# Fitting an antibody to a bacterial HEPN domain-containing protein

At the very end of the target chain sat an isoleucine, the greasy tip of a short tail that followed the last helix. The target was a bacterial HEPN domain-containing protein, possibly one domain of it, and the binder was an antibody Fv.

Target sequence: MTARKLNWNRWMQDGDQFLKGATPKGVKSILGNTVRYNLLSMSLEGYIMAILDYHHNMPQNHTYSDLIYGLEEVMPIDETLKTRILKYENIQSICSLEKYHRSEPTDEDLVDLFGAIQEISKMAHETCIASI

Starting antibody: VH: QITLKESGPTLVKPTQTLTLTCTFSGFSLSDDGVILSWIRQPPGKALEWLASITDSDYKANNPSLKSRLTVTKDTSKNQVVLTMTNMDPVDTATYYCARPAHTDELDEDDNIWGQGTLVTVSS VL: DIQMTQSPSSLSTSVGDRVTITCRASQDIFNKLAWYQQKPGKAPKLLIYAASKLFSGVASRFSGSGSGTDFTFTISSLQPEDVATYFCQQYIRAPTTFGQGTKLEIK

Co-folded model of the target and the binder:
Amino acid sequence: MTARKLNWNRWMQDGDQFLKGATPKGVKSILGNTVRYNLLSMSLEGYIMAILDYHHNMPQNHTYSDLIYGLEEVMPIDETLKTRILKYENIQSICSLEKYHRSEPTDEDLVDLFGAIQEISKMAHETCIASI
Amino acid sequence: QITLKESGPTLVKPTQTLTLTCTFSGFSLSDDGVILSWIRQPPGKALEWLASITDSDYKANNPSLKSRLTVTKDTSKNQVVLTMTNMDPVDTATYYCARPAHTDELDEDDNIWGQGTLVTVSS
Amino acid sequence: DIQMTQSPSSLSTSVGDRVTITCRASQDIFNKLAWYQQKPGKAPKLLIYAASKLFSGVASRFSGSGSGTDFTFTISSLQPEDVATYFCQQYIRAPTTFGQGTKLEIK
């Protein structure tokens, strides 16, 4: 089996691009809260996957829980930040055969999640450029 | 064989802009996951990381130096350039470029430093 | 930023002696710590990474241990060519930071 190629740069770029796409634009935003939540979720995945790929600790699944568990194996994470992220793991699971009746994310939810992902972005950028 | 060499002025006056060039061989900045870093060491003091640039043009600067630092690359010339504005005598140091190592796997081609160049900032 | 504090700042001892240098991080850095040797007028040379892993081509008398915030570098039997300054570096996150160094001399 061939060794997996390191892709932390691409994961980082994905994190940045999705975060930019989810940035609030006031009352003139053309994106609904469902789309903003999905962009934020992809941004979170990108940043954490960049850290995990950099440390060769790739998770089998990409739920918020799986990503956070993998992250804790390679670096400390503030418990308050962890709690903020995990709070939103199941707020919207549209394609699950088990659930189809979740509430829509609120603007307040998205502001909080955006802030938490900005902290993760800082961690990812600081980690992946910190080298021997 | 990987090599790096710093070049530029060895004496600058306060307030001037320092420009240093790192010329390297044995790899390309377009190679996946390559990082090139600038580090300085004032005489008798600790090393200080200044800035890094990656193959994907991601750039990071030490926040303690704010916007004084600009790092650019010229992949066709195998060069990375550091620009540091508003030099002060406290910026007197040996300046190194380095190709740092990936944290999980190291071999003899990892963690390669240039020989360094002393830059003195004095009237 | 993560501060790295080294001890002692200088050390004078005899050939064949055991040398111990410590490094303390202001925050948990797991095992993301490196040790370097630097001789006058030369660039730093990596000796130890991941707190305890010996870098390629480095003599086995050099070793490192620790995790979290407290780290130790050891030379089991000092040799004349080991006269140098030794630094620790944390690399868990940028800005990567270095200890102030320990100058090692022979009596």

All the structures and binding effects described here came from computation, and none was measured. Antibody residues carry H: for the heavy chain or L: for the light, and target residues have no prefix. Numbering is sequential along each chain.

In the starting model, CDR-H3 and the light chain met around the tail residues S131 and I132. CDR-H1 and CDR-H2 covered I129, CDR-L3 lay against E126, and L:F30 rested on V74, M75 and P76. A script made each set of replacements on the current lead, initially this antibody.

1. The first design was H:D104Q/H:N111G, both in CDR-H3. The aspartate had grazed Y54, H55 and H56, while the asparagine had hydrogen-bonded to the I132 backbone. Predicted affinity was about the same, so the lead stayed. H:Q104 leaned on H56, the glycine made no lasting contact, and H:Y58 lost its bond to H125. Gains and losses may have cancelled.

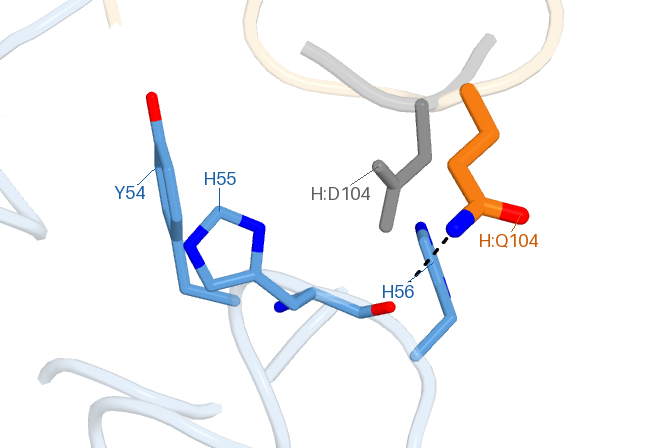
H:D104Q, with the old side chain in gray, the new one in orange, and target residues Y54, H55 and H56 in blue. The close-ups each come from a single predicted structure, whose polar contacts are dashed; the discussion ignores those that don't recur across predictions.

2. H:Y58F/L:A94T changed a CDR-H2 tyrosine that bonded to H125 and touched I129, and a CDR-L3 alanine that paired backbone to backbone with E126. The design matched the lead in silico and was set aside. Lacking the hydroxyl, H:F58 lay against W8, M12, Q13 and H125. L:T94 kept the backbone bond and reached I129 and A130, so new packing perhaps offset the lost polar contact.

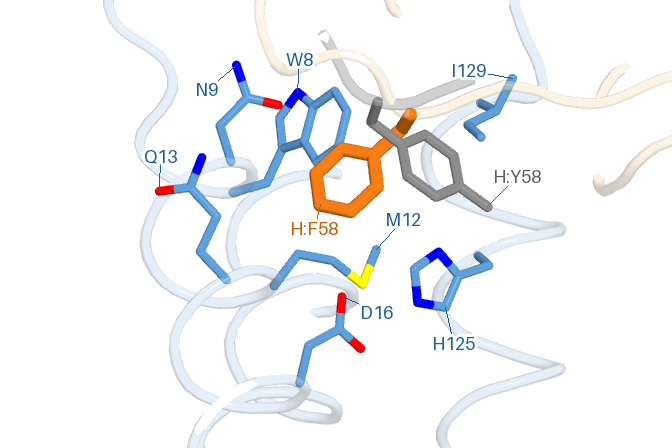
H:Y58F with target residues including W8, M12, Q13, H125 and I129.

3. Next came H:S52W/L:A94H, replacing a CDR-H2 serine against I129 and the alanine against E126. By the model, this design was far less likely to bind, and it was dropped. It could not be placed reliably on the target, leaving no contacts to read. Rings probably crowded spaces suited to small residues, though either replacement could have been responsible.

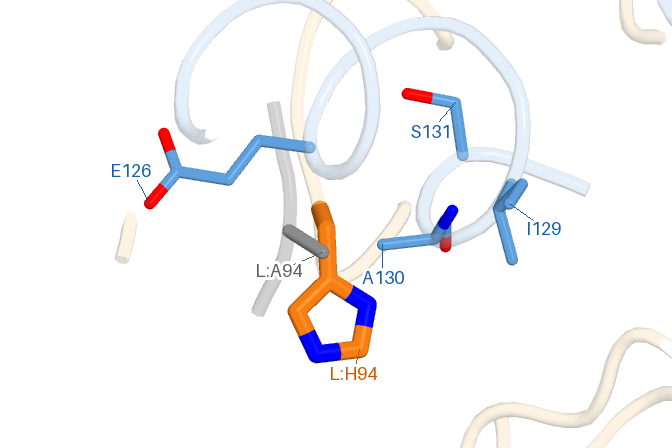
L:A94H with target residues E126, I129, A130 and S131.

4. In H:G33F/L:Y49F, the CDR-H1 glycine had brushed W8 and the framework tyrosine had rested on I132. Predicted affinity hardly moved, and neither replacement was kept. H:F33 found N7, and CDR-H3 gained contacts with H55 and H56 while losing others with Y54 and I132. L:F49 still met I132, suggesting that the ring mattered more there than the hydroxyl.

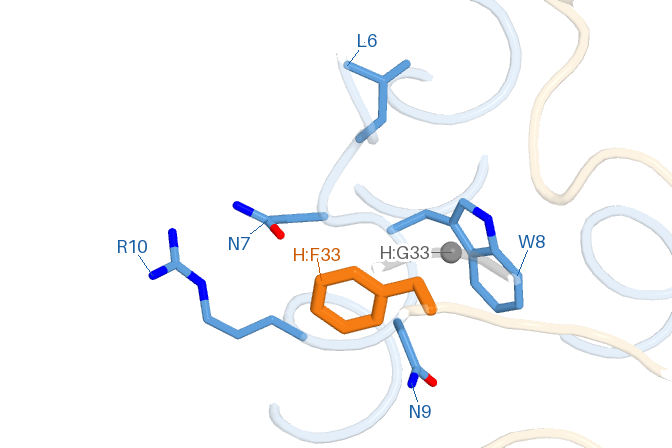
H:G33F with the target stretch from L6 to R10.

5. H:N111R/L:T96R put arginines in place of the asparagine bonded to I132 and a CDR-L3 threonine at the edge of S131. The pair underperformed badly in silico and was discarded. No dependable binding arrangement emerged. Long, positively charged side chains may have been hard to bury around the tail, but their separate effects were not tested.

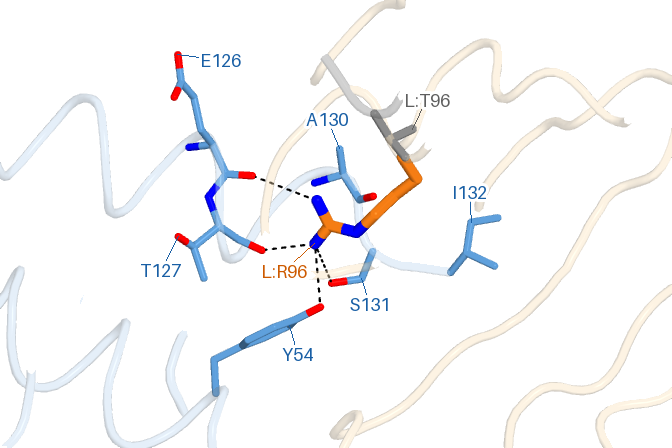
L:T96R with target residues including A130, S131 and I132.

6. The single replacement H:D55F altered a CDR-H2 aspartate in faint contact with N9. The model rated binding about as likely as before, and the lead held. The phenylalanine settled against N9, but covering a polar amide with a hydrophobic ring probably offered little reward.

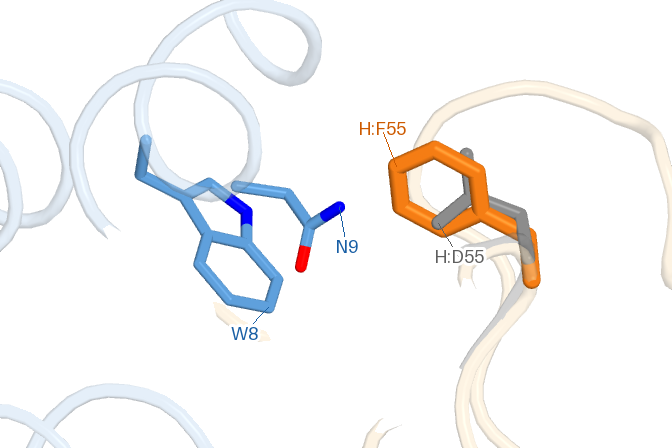
H:D55F with target residues W8 and N9.

7. H:D55L/L:Y91K changed that aspartate near N9 again, along with a CDR-L3 tyrosine pressed against S131 and I132. Predicted affinity was lower, and the design was left behind. H:L55 had no stable partner. L:K91 bonded to the I132 backbone without reproducing the ring's packing, and H:A101 and H:L106 lost their hold on I132. Despite new contacts elsewhere, disturbance around the tail seemed the likelier cause, since H:D55 had already tolerated a hydrophobic substitute.

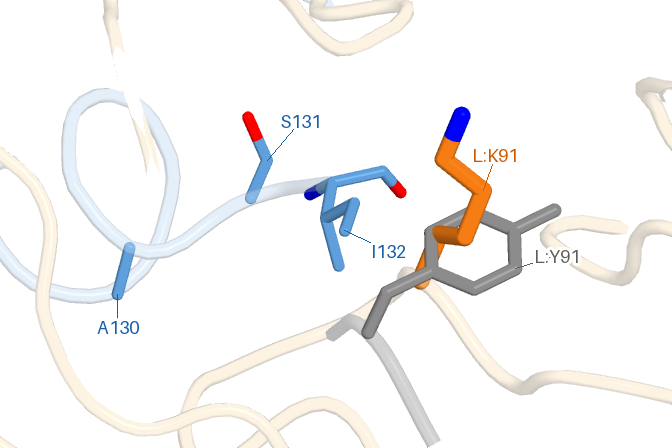
L:Y91K with target residues A130, S131 and I132.

8. H:D55T/L:A94G revisited the aspartate beside N9 and the alanine bonded to E126. Predicted affinity was far lower, so the lead remained. The model found no convincing complex. Glycine may have loosened the CDR-L3 backbone while removing a useful methyl group, although a contribution from H:D55T could not be excluded.

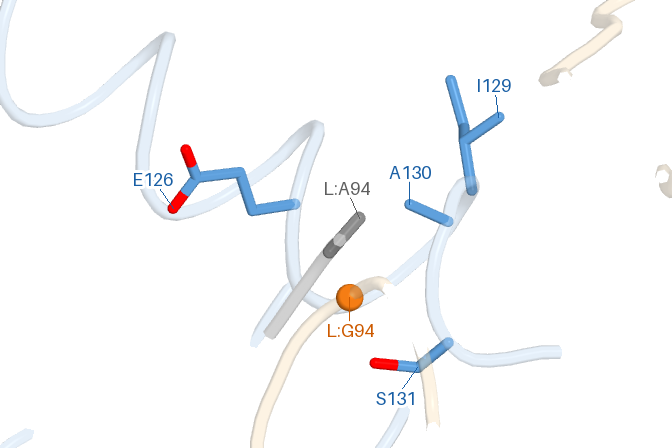
L:A94G with target residues E126, I129, A130 and S131.

9. H:D32E lengthened a CDR-H1 aspartate that skimmed K5. It performed on a par with the lead in silico and was not retained. The glutamate merely skimmed N7 instead, as might be expected when the same charge stays at the rim of an interface.

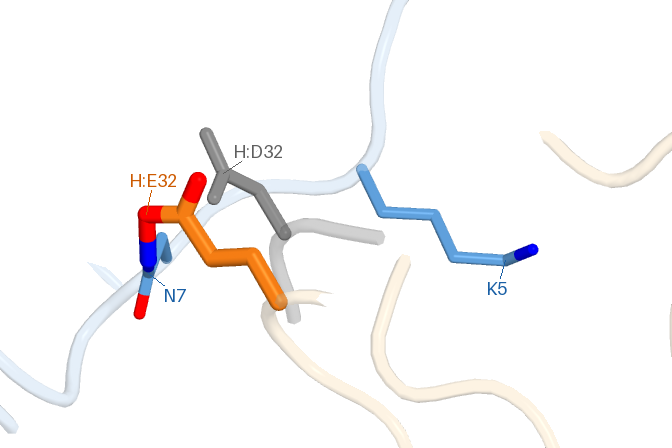
H:D32E with target residues K5 and N7.

10. H:L106P replaced a CDR-H3 leucine that lay against I132. This design outperformed the starting antibody in silico and became the current lead. Proline kept the I132 contact, while the surrounding loop gained backbone hydrogen bonds from H:A101 to S131 and from H:H102 to W8, plus packing of H:T103 on H56. The H:Y58 bond to H125 and the H:H102 contact with Y54 were lost. Proline restricts the backbone, so it plausibly favored a loop shape that fitted the site.

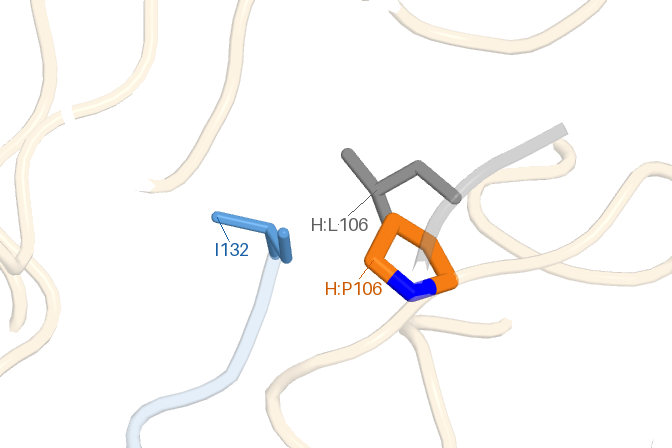
H:L106P with target residue I132.

11. With the proline in place, H:I35Y swapped out a CDR-H1 isoleucine touching I129. Predicted affinity was essentially unchanged, and isoleucine stayed. Tyrosine also covered I129, and the H:T103 backbone gained a bond to S131. Either side chain apparently supplied enough nonpolar surface.

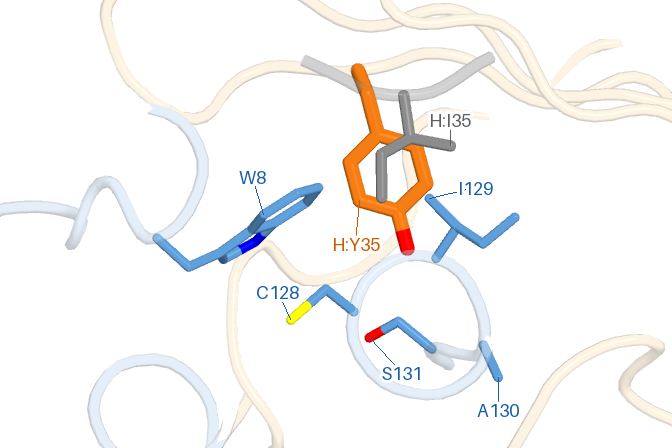
H:I35Y with target residues including W8, C128 and I129.

12. H:D32Y removed an aspartate that, in the current lead, formed a salt bridge with R10. Binding was about equally likely by the model, and the replacement was passed over. Tyrosine rested on N7 instead, suggesting that this peripheral charge pair was replaceable.

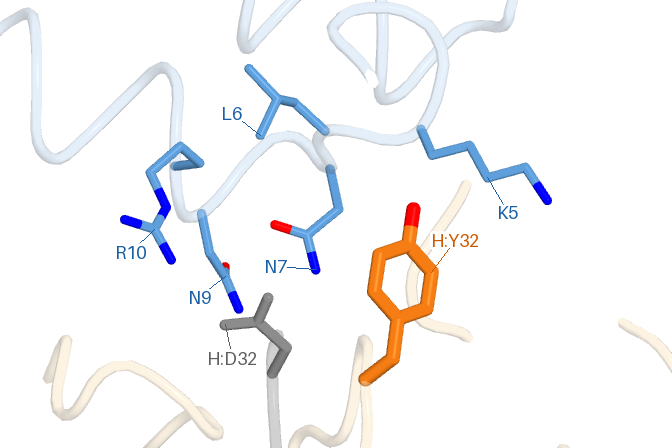
H:D32Y with target residues including K5, N7 and R10.

13. H:G33N/L:I92L changed a glycine with no persistent target contact and a CDR-L3 isoleucine that now only grazed V74, M75, P76, T127 and A130. Predicted affinity was higher, and both replacements joined the lead. H:N33 still had no steady partner, but L:L92 nestled against M75 and P76 and bonded through its backbone to T127. H:Y58 bonded to H125 again, and H:P100 reached I132. Leucine branches farther from the backbone than isoleucine and may have suited this patch better, though neither replacement was tested alone.

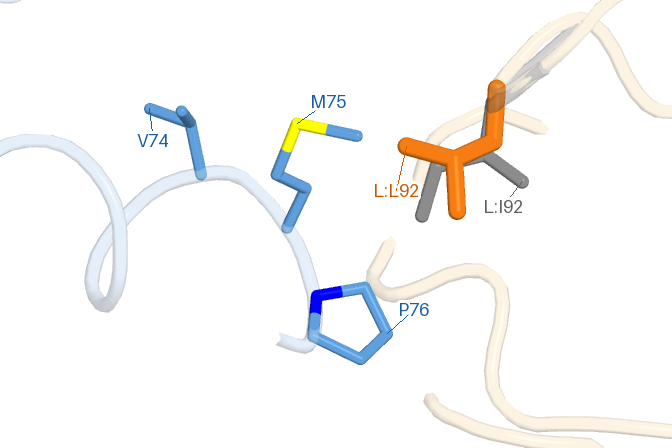
L:I92L with target residues V74, M75 and P76.

14. L:A94V enlarged the alanine paired with E126. It came out level with the current lead in silico and was not carried forward. Valine preserved the backbone bond and added packing on I129 and A130, but CDR-H3 lost bonds to I132 and W8 and a contact with Y54. One loop's gain may have been the other's loss.

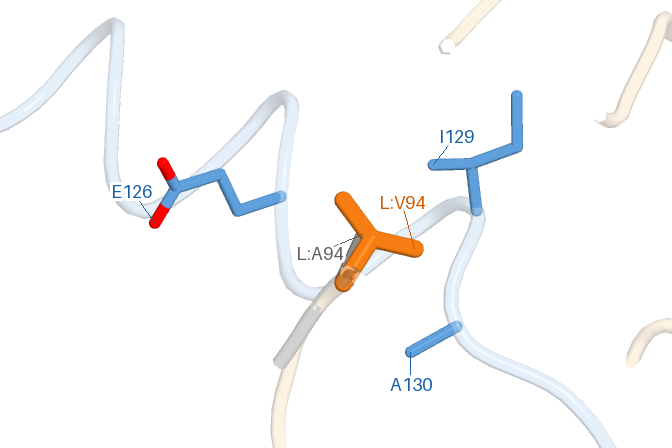
L:A94V with target residues E126, I129 and A130.

15. H:Y58F/L:T96V removed the hydroxyls of a tyrosine bonded to the side chain and backbone of H125 and a threonine just reaching A130. Predicted affinity stayed much the same, as did the lead. H:F58 shifted onto W8, N9, M12 and Q13, L:V96 sat against A130, and CDR-H3 traded bonds with W8 and H56 for bonding to C128. Added packing again seemed to balance lost hydrogen bonds.

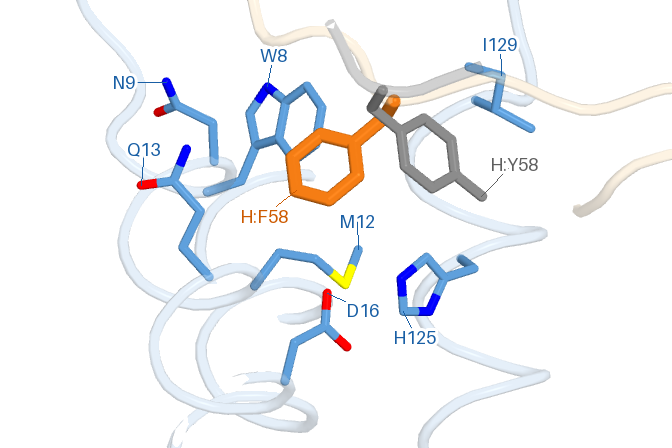
H:Y58F with target residues including W8, N9, M12, Q13 and H125.

16. L:R93K shortened a CDR-L3 arginine that touched M75 and M123, formed a salt bridge with E126, and sat near the similarly charged K122. The model found binding about as likely, so arginine remained. Lysine touched only E126, and L:L92 slipped off P76. Less repulsion from K122 might have compensated, but the contacts did not clearly explain the tie.

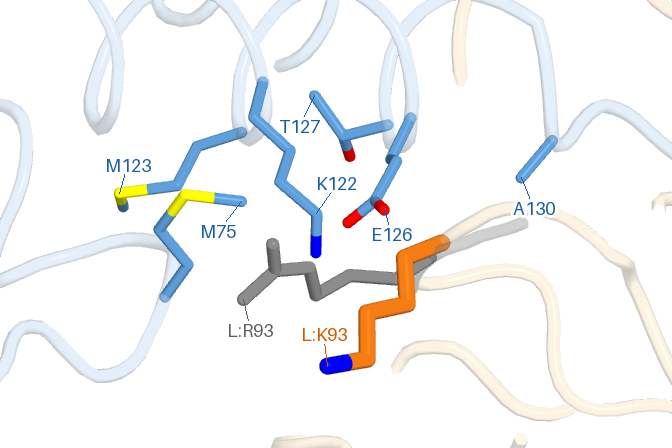
L:R93K with target residues including M75, K122, M123 and E126.

The best design overall was design 13, carrying H:G33N/H:L106P/L:I92L. Its predicted affinity was far higher than that of the starting antibody, with moderate confidence in the modelled interface.

Final antibody: VH: QITLKESGPTLVKPTQTLTLTCTFSGFSLSDDNVILSWIRQPPGKALEWLASITDSDYKANNPSLKSRLTVTKDTSKNQVVLTMTNMDPVDTATYYCARPAHTDEPDEDDNIWGQGTLVTVSS VL: DIQMTQSPSSLSTSVGDRVTITCRASQDIFNKLAWYQQKPGKAPKLLIYAASKLFSGVASRFSGSGSGTDFTFTISSLQPEDVATYFCQQYLRAPTTFGQGTKLEIK

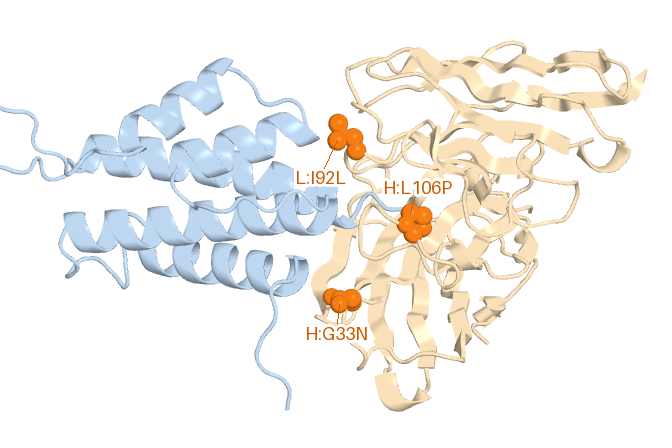
The final complex, with the target in pale blue, the antibody in pale orange, and side chains that differ from the start as orange spheres.

The predictions favored a binder that enclosed the S131 and I132 tail, with aromatic rings at L:49 and L:91, proline at H:106, and a backbone bond from H:A101. Beside the tail, I129 was served by a large hydrophobic or aromatic residue at H:35 and small neighbors at H:52 and H:60, while either tyrosine or phenylalanine suited H:58. The M75 and P76 patch took nonpolar side chains, L:F30 and L:L92, the latter introduced together with H:N33. At L:94, alanine, threonine and valine all maintained the backbone pairing with E126.

The changes to avoid, each seen only as part of a pair, were bulky rings at H:52 and L:94, glycine at L:94, and positive charges around the tail at H:111, L:91 and L:96. Single replacements at the rim, at H:32 and H:55, made little difference. Overall, the predictions favored modest changes in loop shape and nonpolar fit over added bulk or charge.